Designing a nanobody against Mediator subunit 20

The target is Mediator of RNA polymerase II transcription subunit 20: MLTRKLELLGAEKQGTFCVDCETYHTAASTMSNQGQTGKLMYVMHNSEYPLSCFALFENGPCLIADTYFDTLMVKLKGFFQNAKANKIESRGTRYQYCDFLVKVGTVTMGPSARGISVEVRNPL

The starting nanobody, numbered sequentially along its chain, is: QLQLVESGGGLVQAGGSMRLSCAASGSISNYAYGWHRQAPGKQRELVAAILYDLPLYDDSVKGRFTISRDNTKNTVYLQMNSLKVEDTAVYYCARLSSYPDEDDYWGQGTQVTVSS

Computed backbone of the complex, before any changes:
């Protein structure tokens, strides 16, 4: 179990994290000659940046917005439809190990466990 | 106080083209803008929006209408091609607020009439 191994190595628990991602179909656009289907848009929230919302457009811009972006999405909902029945979520524990920040999370889609996420970062 | 002024409406034959302009009294950078329309006896509907640099379209106008903006002129545009009689409406420009307790800003509207 990866969290157990980290703790045996002396990694120190620093708290929890949650990142979620909702996937939407957008309306078809003139940016593609191949399809009548919309491009995907990903809307993400990260518990470590609670005042921000992140939107990534397939073959388009990545936007950083405040948490009120969800209000704008309601006004635009006629242009967006959920592409998946459930959002994808990674939820887990943050560790400090030496100079590294390590995040280990369980990836779920609704009730279905899909895998493990590991992020390793050296902030220095 | 932000003001939005639409222009460019009028009478056009079906199959024709028209460009609407929405001039803002201040910077349009970092805001979402939408073109709405209201036909007689119908609810006002959003037909196109520009979210920063991303244009979005209702299915009814996709491939015929193009929303764009010029940040140096503080103007949002709607290019309308292949116009149909059912496109006849008053067209409104709006700056869409992302804050739940802040109203959107609306222009006065410009009439578009498509004759058969």
């Amino acid at each position: 179990m990866l969290t157990r191994k980290l703790e045996l190595l002396g990694a120190e628990k620093q708290g929890t994290f949650c990142v979620d991602c909702e996937t939407y179909h957008t309306a078809a656009s003139t940016m593609s000659n191949q399809g009548q289907t919309g491009k995907l848009m990903y809307v993400m929230h990260n518990s470590e940046y609670p005042l921000s919302c992140f939107a990534l457009f397939e073959n388009g811009p990545c936007l950083i917005a405040d948490t009120y972006f969800d209000t704008l999405m309601v006004k635009l909902k006629g242009f967006f439809q959920n592409a998946k029945a459930n959002k994808i979520e990674s939820r887990g524990t943050r560790y400090q190990y030496c100079d590294f920040l390590v995040k280990v999370g369980t990836v779920t889609m609704g009730p279905s466990a899909r895998g493990i996420s590991v992020e390793v970062r050296n902030p220095l | 106080q932000l003001q939005l002024v639409e222009s460019g409406g009028g009478l056009v034959q079906a199959g024709g083209s028209m460009r609407l302009s929405c001039a803002a009294s201040g910077s349009i950078s970092n805001y979402a803008y939408g073109w709405h329309r209201q036909a007689p006896g119908k609810q006002r509907e959003l037909v196109a929006a520009i979210l920063y640099d991303l244009p979005l379209y209702d299915d009814s106008v996709k491939g015929r209408f193009t929303i764009s903006r010029d940040n140096t002129k503080n103007t949002v545009y709607l290019q309308m091609n292949s116009l149909k009689v059912e496109d006849t409406a008053v067209y409104y420009c709006a700056r869409l607020s992302s804050y739940p307790d802040e109203d959107d800003y609306w222009g006065q509207g410009t009439q578009v009439t498509v004759s058969s």

All structures and binding effects here are predicted, not measured, and may be mistaken.

What does L51Y/L56R/S98Y do for a starting binder that has no reliable placement on the target? It is predicted to be deleterious, and the parent stays. The variant cannot be placed either, so no contacts explain the result.

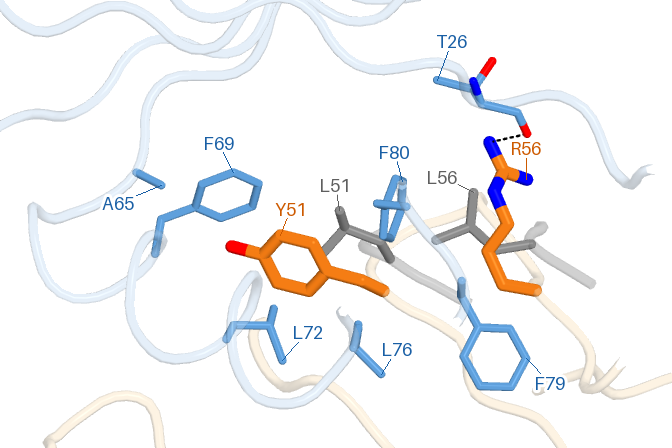
L51Y/L56R near target L72, L76 and F80, with old side chains gray, new ones orange and target residues blue. These views use one predicted model apiece and draw its polar contacts as dashes; some don't hold up in repeat predictions, and the text doesn't count them.

What about P55F alone, in CDR2 of the same unplaced binder? The modelled interface improves, and this design becomes the parent. F55 forms a backbone-to-backbone hydrogen bond with target M31 and lies against target M31, S32 and N33. Proline lacks an amide hydrogen, so replacing it probably helps CDR2 pair with this loop.

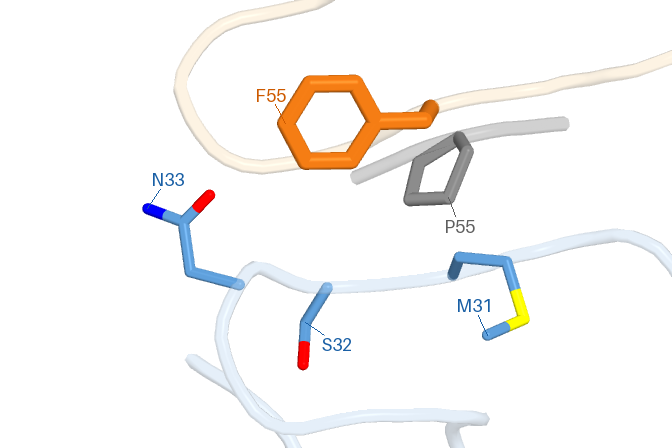
P55F beside target M31, S32 and N33.

In CDR3, S97 has a backbone hydrogen bond to target K75, while Y99 and P100 rest on target Y68. How does S97R/Y99F/P100K fare? The modelled interaction gets much weaker, and the parent is kept. No dependable pose remains, possibly because two new positive charges sit poorly near target K75.

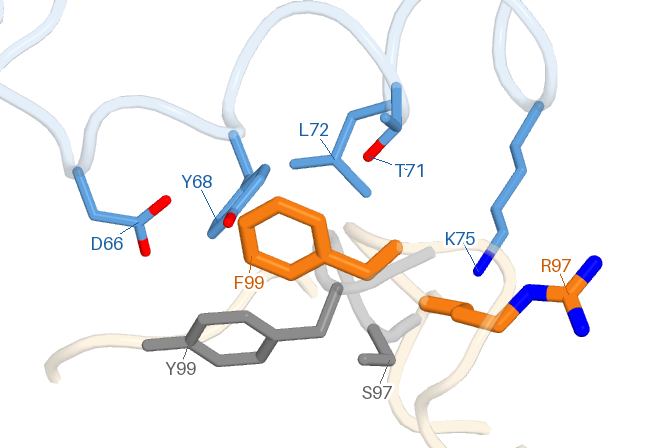
S97R/Y99F overlaid on the parent's pose, near target Y68 and K75.

Binder L54 nestles among target S32, F57, P61 and L63. What happens with L54W? The modelled interface deteriorates sharply, so leucine stays. The binder loses its defined position, suggesting that tryptophan is too large for this mostly hydrophobic site.

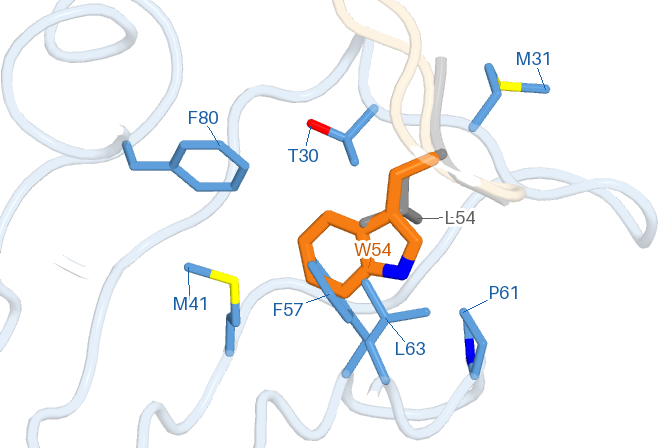
L54W overlaid on the parent's pose, near target F57, P61 and L63.

How does L54H, with a smaller ring, fare at the same site? It is predicted to be strongly deleterious and is dropped. The placement again becomes uncertain, so size may be only part of the problem: the site seems to prefer an aliphatic side chain to a flat, more polar ring.

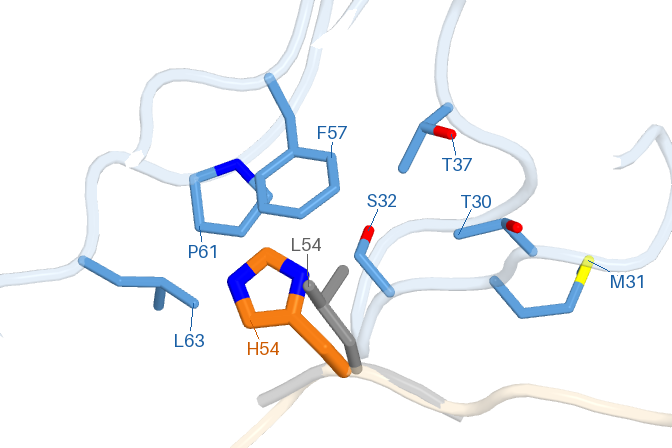
L54H overlaid on the parent's pose, near target S32, F57 and L63.

Binder S98 hydrogen-bonds to target D66, touches target Y68 and makes a backbone hydrogen bond to target T71. What follows from S98K? The modelled interaction gets much stronger, giving a new parent. K98 keeps the Y68 and T71 contacts but loses the bond to D66, so its own contacts do not explain the gain. A shift in seating may contribute: binder A32 now engages target Y68 and binder L51 reaches target L76, although some other contacts disappear.

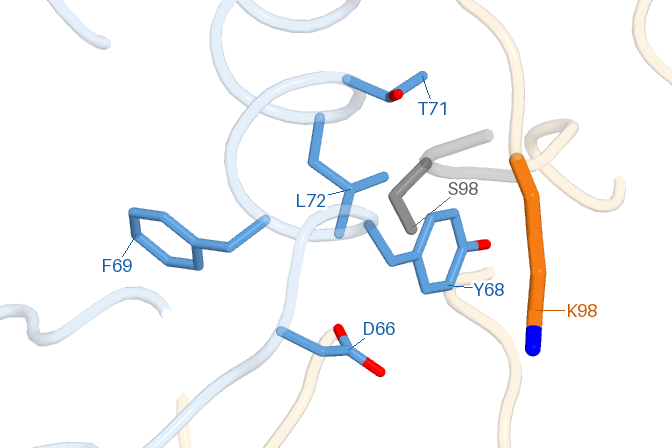
S98K beside target D66, Y68 and T71.

Binder D104 forms a salt bridge with target K75. What is the effect of D104T? The modelled interface deteriorates greatly, and aspartate is retained. Threonine cannot supply the charge, and the loss of a clear pose suggests that this ion pair anchors CDR3.

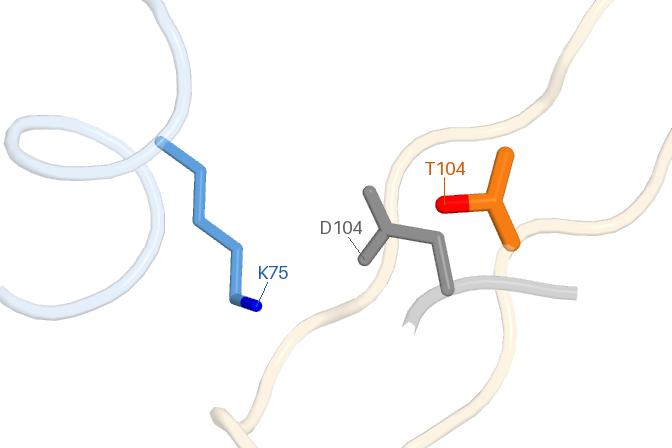
D104T beside target K75.

Binder F55 pairs with target M31, binder L56 contacts target T30, F79 and F80, and binder P100 rests on target T71. What does F55V/L56Q/P100T do? It is predicted to be highly deleterious, leaving the parent in place. The variant has no settled pose. Polar glutamine may suit the two target phenylalanines poorly, but its effect is not isolated.

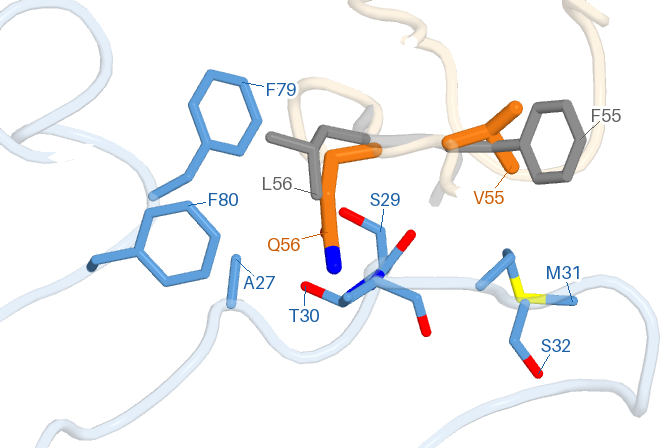
F55V/L56Q overlaid on the parent's pose, near target M31, F79 and F80.

Binder L51 sits against target L72 and L76, whereas binder Y31 only grazes target Y68, and binder D58 target S29 and F79. How does Y31V/L51N/D58S compare? The modelled interaction gets far weaker, and the set is discarded. The binder cannot be reliably placed, perhaps because asparagine brings a polar amide to a leucine surface.

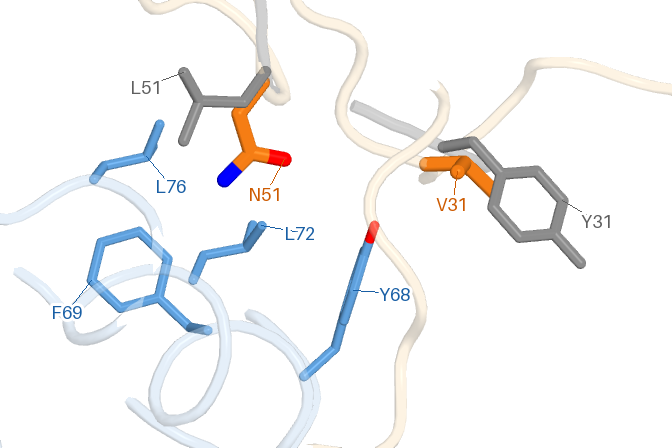
Y31V/L51N near target Y68, L72 and L76.

Binder Y52 lies among target L63, A65, F69 and L72 and hydrogen-bonds to target D66. Binder D53 skims target M31 to N33 and L63, and binder S97 hydrogen-bonds to target K75. What comes of Y52R/D53G/S97G? The modelled interface deteriorates markedly, so the parent stands. R52 merely brushes target I64, G53 remains peripheral, and G97 bonds to target K75 through the backbone. Losing the tyrosine's contacts probably outweighs a new salt bridge from binder K98 to target D66.

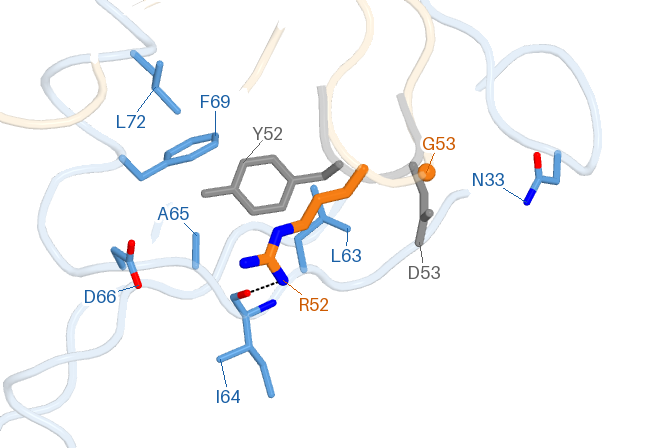
Y52R/D53G near target N33, L63, D66 and F69.

Binder Y57 makes a backbone hydrogen bond to target S29 and touches target M31. What if it changes along with binder D53 and S97, in D53I/Y57F/S97G? The combination is predicted to be beneficial and is carried forward. I53 pairs backbones with target N33 and leans on target N33 and P61. Binder F57 keeps its bond to S29, while G97 makes only glancing contacts. The isoleucine looks the likeliest contributor, though this design alone cannot establish that.

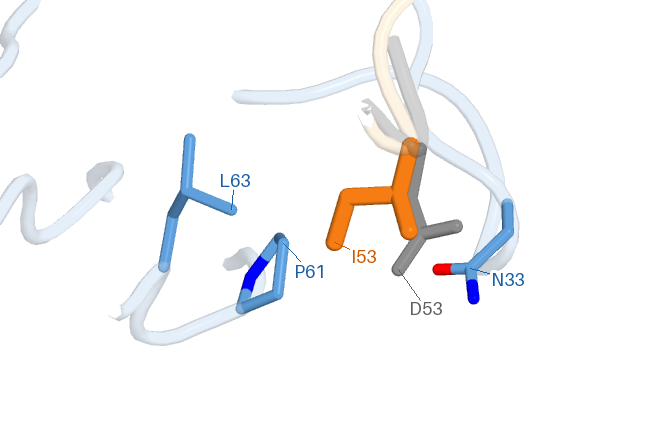
D53I beside target N33, P61 and L63.

With binder Y52 in its hydrophobic site, I53 paired with target N33 and binder F57 bonded to target S29, what does Y52I/I53S/F57L bring? The modelled interaction gets much weaker, and nothing is kept. I52 makes no lasting contact and S53 loses the backbone pairing, while L57 still bonds to target S29. The losses at 52 and 53 are the probable cause.

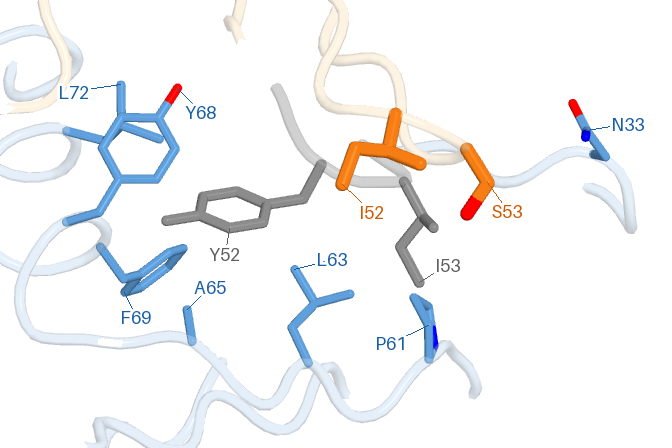
Y52I/I53S near target N33, P61, L63 and F69.

Binder A32 fits against target Y68 and L72, with a backbone hydrogen bond to the former. Binder D58 grazes target F79, and binder P100 touches target T71. How does A32L/D58Y/P100N turn out? It is predicted to be strongly deleterious and is set aside. No clear pose survives, perhaps because leucine needs more room than the target helix allows.

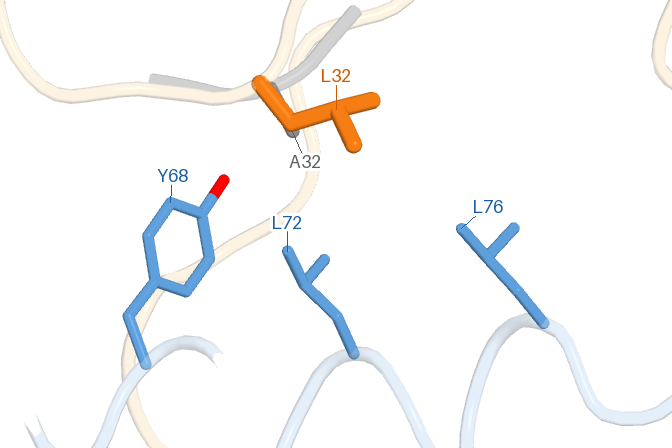
A32L beside target Y68, L72 and L76.

Binder L51 contacts target L72 and L76, while binder N30 just reaches target Y68, and binder Y99 target T71 and K75. What about N30I/L51I/Y99H? The change is predicted to be neutral, and the parent remains. I51 holds both leucines and adds target F80, while I30 and H99 stay marginal. Position 51 apparently tolerates another aliphatic residue of the same size.

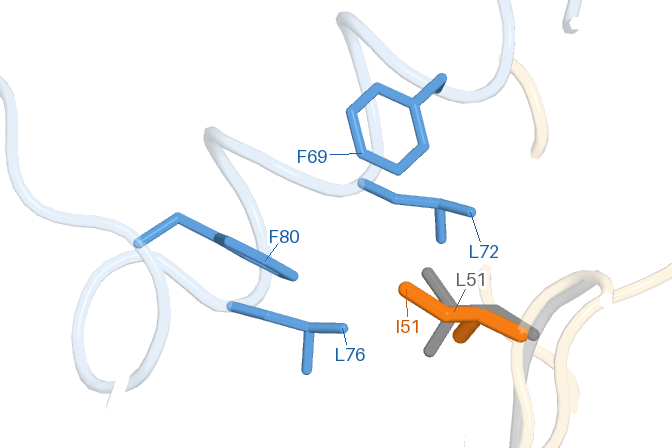
L51I beside target L72, L76 and F80.

Binder A32, Y52 and L56 lie against target Y68, F69 and F80, respectively, among other residues. What is the result of A32W/Y52W/L56W? The modelled interface deteriorates severely, and the parent is unchanged. The variant finds no convincing position, probably because three tryptophans overcrowd surfaces that already meet.

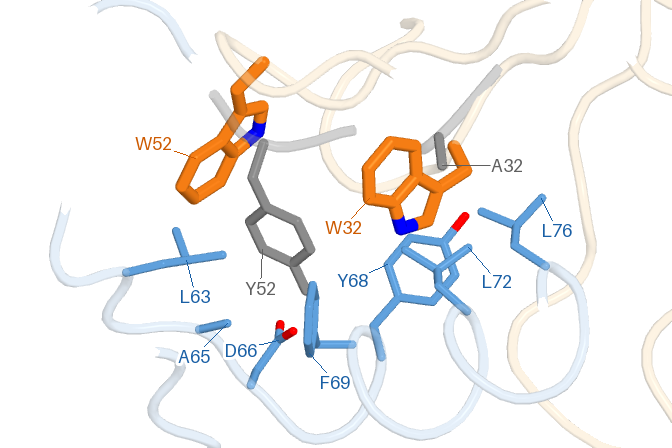
A32W/Y52W overlaid on the parent's pose, near target Y68, F69 and L72.

Binder F55 pairs backbones with target M31 and covers target M31 and S32. What does F55P do in this setting? The modelled interaction gets far weaker, so phenylalanine stays. P55 only brushes target A27 and T30, and binder Y52 loses its bond to target D66. This supports the idea that proline disrupts a backbone pairing that also positions neighboring residues.

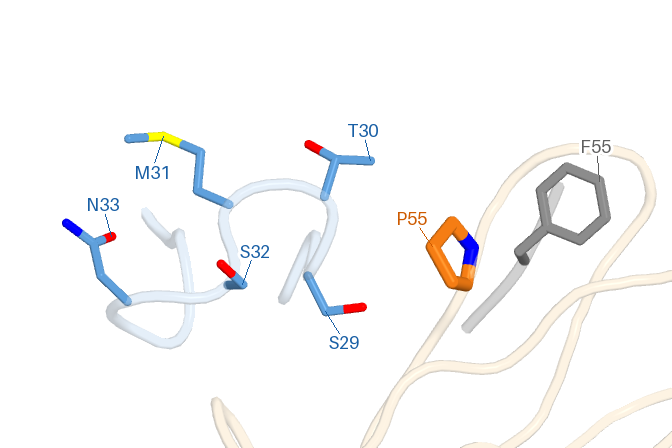
F55P beside target T30, M31 and S32.

Binder I53 bonds to the backbone of target N33 and touches target P61. How does I53D fare on its own? It is predicted to be highly deleterious, and isoleucine is retained. D53 loses that bond and makes only faint contacts, while binder A32 loses its hold on target Y68. This isolates the value of isoleucine, whose nonpolar packing probably steadies the backbone pairing.

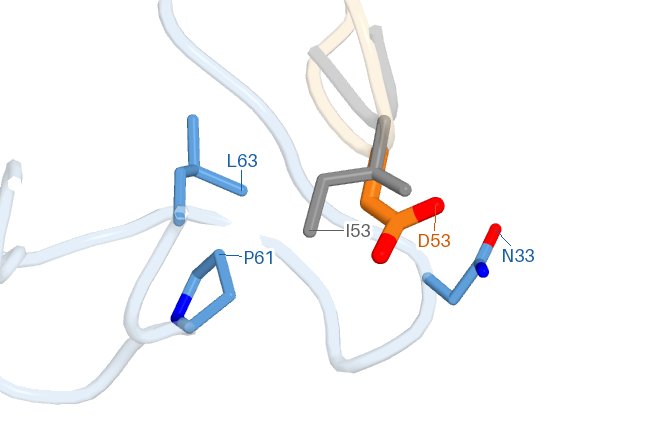
I53D beside target N33, P61 and L63.

Binder L54 now rests on target S32 and F57. What happens with L54D? The modelled interface deteriorates steeply, and the substitution is dropped. The pose becomes uncertain, as with tryptophan and histidine. Burying a charge is likely costly at a site that seems suited to leucine's shape and hydrophobicity.

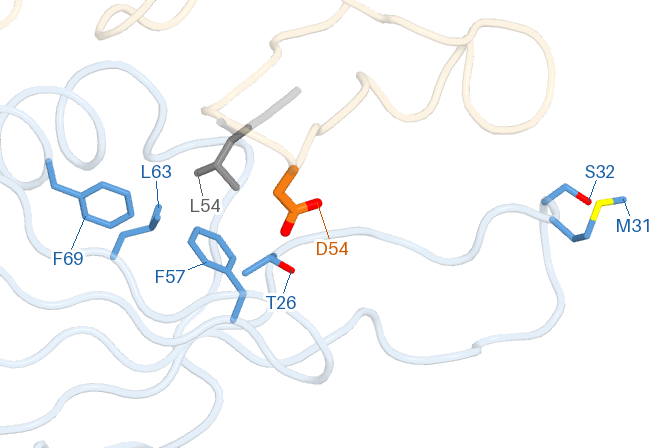
L54D near target S32, F57 and L63.

Binder A32 and Y52 both contact target L72, while binder G97 lightly touches target Y68, T71 and K75. What does A32V/Y52R/G97E do? The modelled interaction gets much weaker, and the parent holds. There is no trustworthy pose to inspect. Every design replacing Y52 fares poorly, which points to the tyrosine, although it never changes alone.

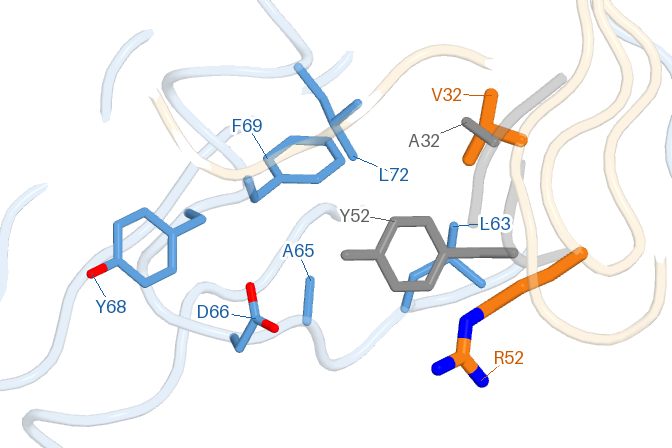
A32V/Y52R near target D66, Y68, F69 and L72.

The best design carries D53I/P55F/Y57F/S97G/S98K. Its modelled interaction is much stronger than that of the start, and its interface is predicted with moderate confidence. Its sequence is: QLQLVESGGGLVQAGGSMRLSCAASGSISNYAYGWHRQAPGKQRELVAAILYILFLFDDSVKGRFTISRDNTKNTVYLQMNSLKVEDTAVYYCARLGKYPDEDDYWGQGTQVTVSS

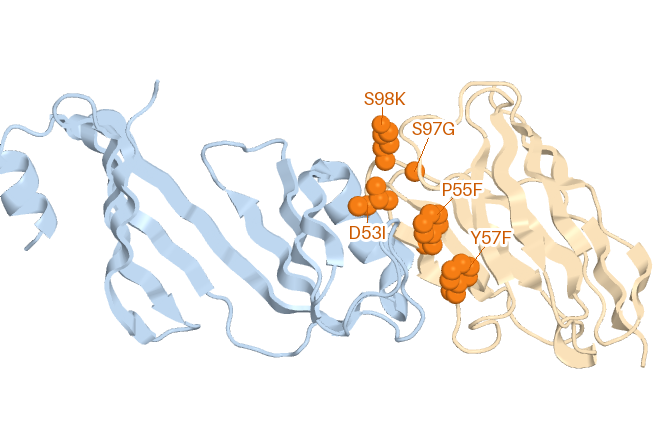
The final complex, with the target pale blue, the binder pale orange and the substituted side chains as orange spheres.

The predictions favor a binder whose CDR2 runs along the target loop from S29 to N33, held by backbone hydrogen bonds from binder positions 53, 55 and 57. They prefer isoleucine to aspartate at 53, phenylalanine to proline at 55, and leucine to the rings and charge tried at 54. Against the target helix, they favor binder K98 beside target Y68 and T71, and binder D104 paired with target K75.

Combined substitutions suggest, less firmly, keeping a small residue at binder position 32, an aliphatic one at 51, tyrosine at 52 to join hydrophobic packing with a bond to target D66, and leucine at 56 against target F79 and F80. The predictions disfavor proline in the paired backbone, polar or charged groups on the hydrophobic patches, loss of the salt bridge, and extra bulk where the surfaces already fit.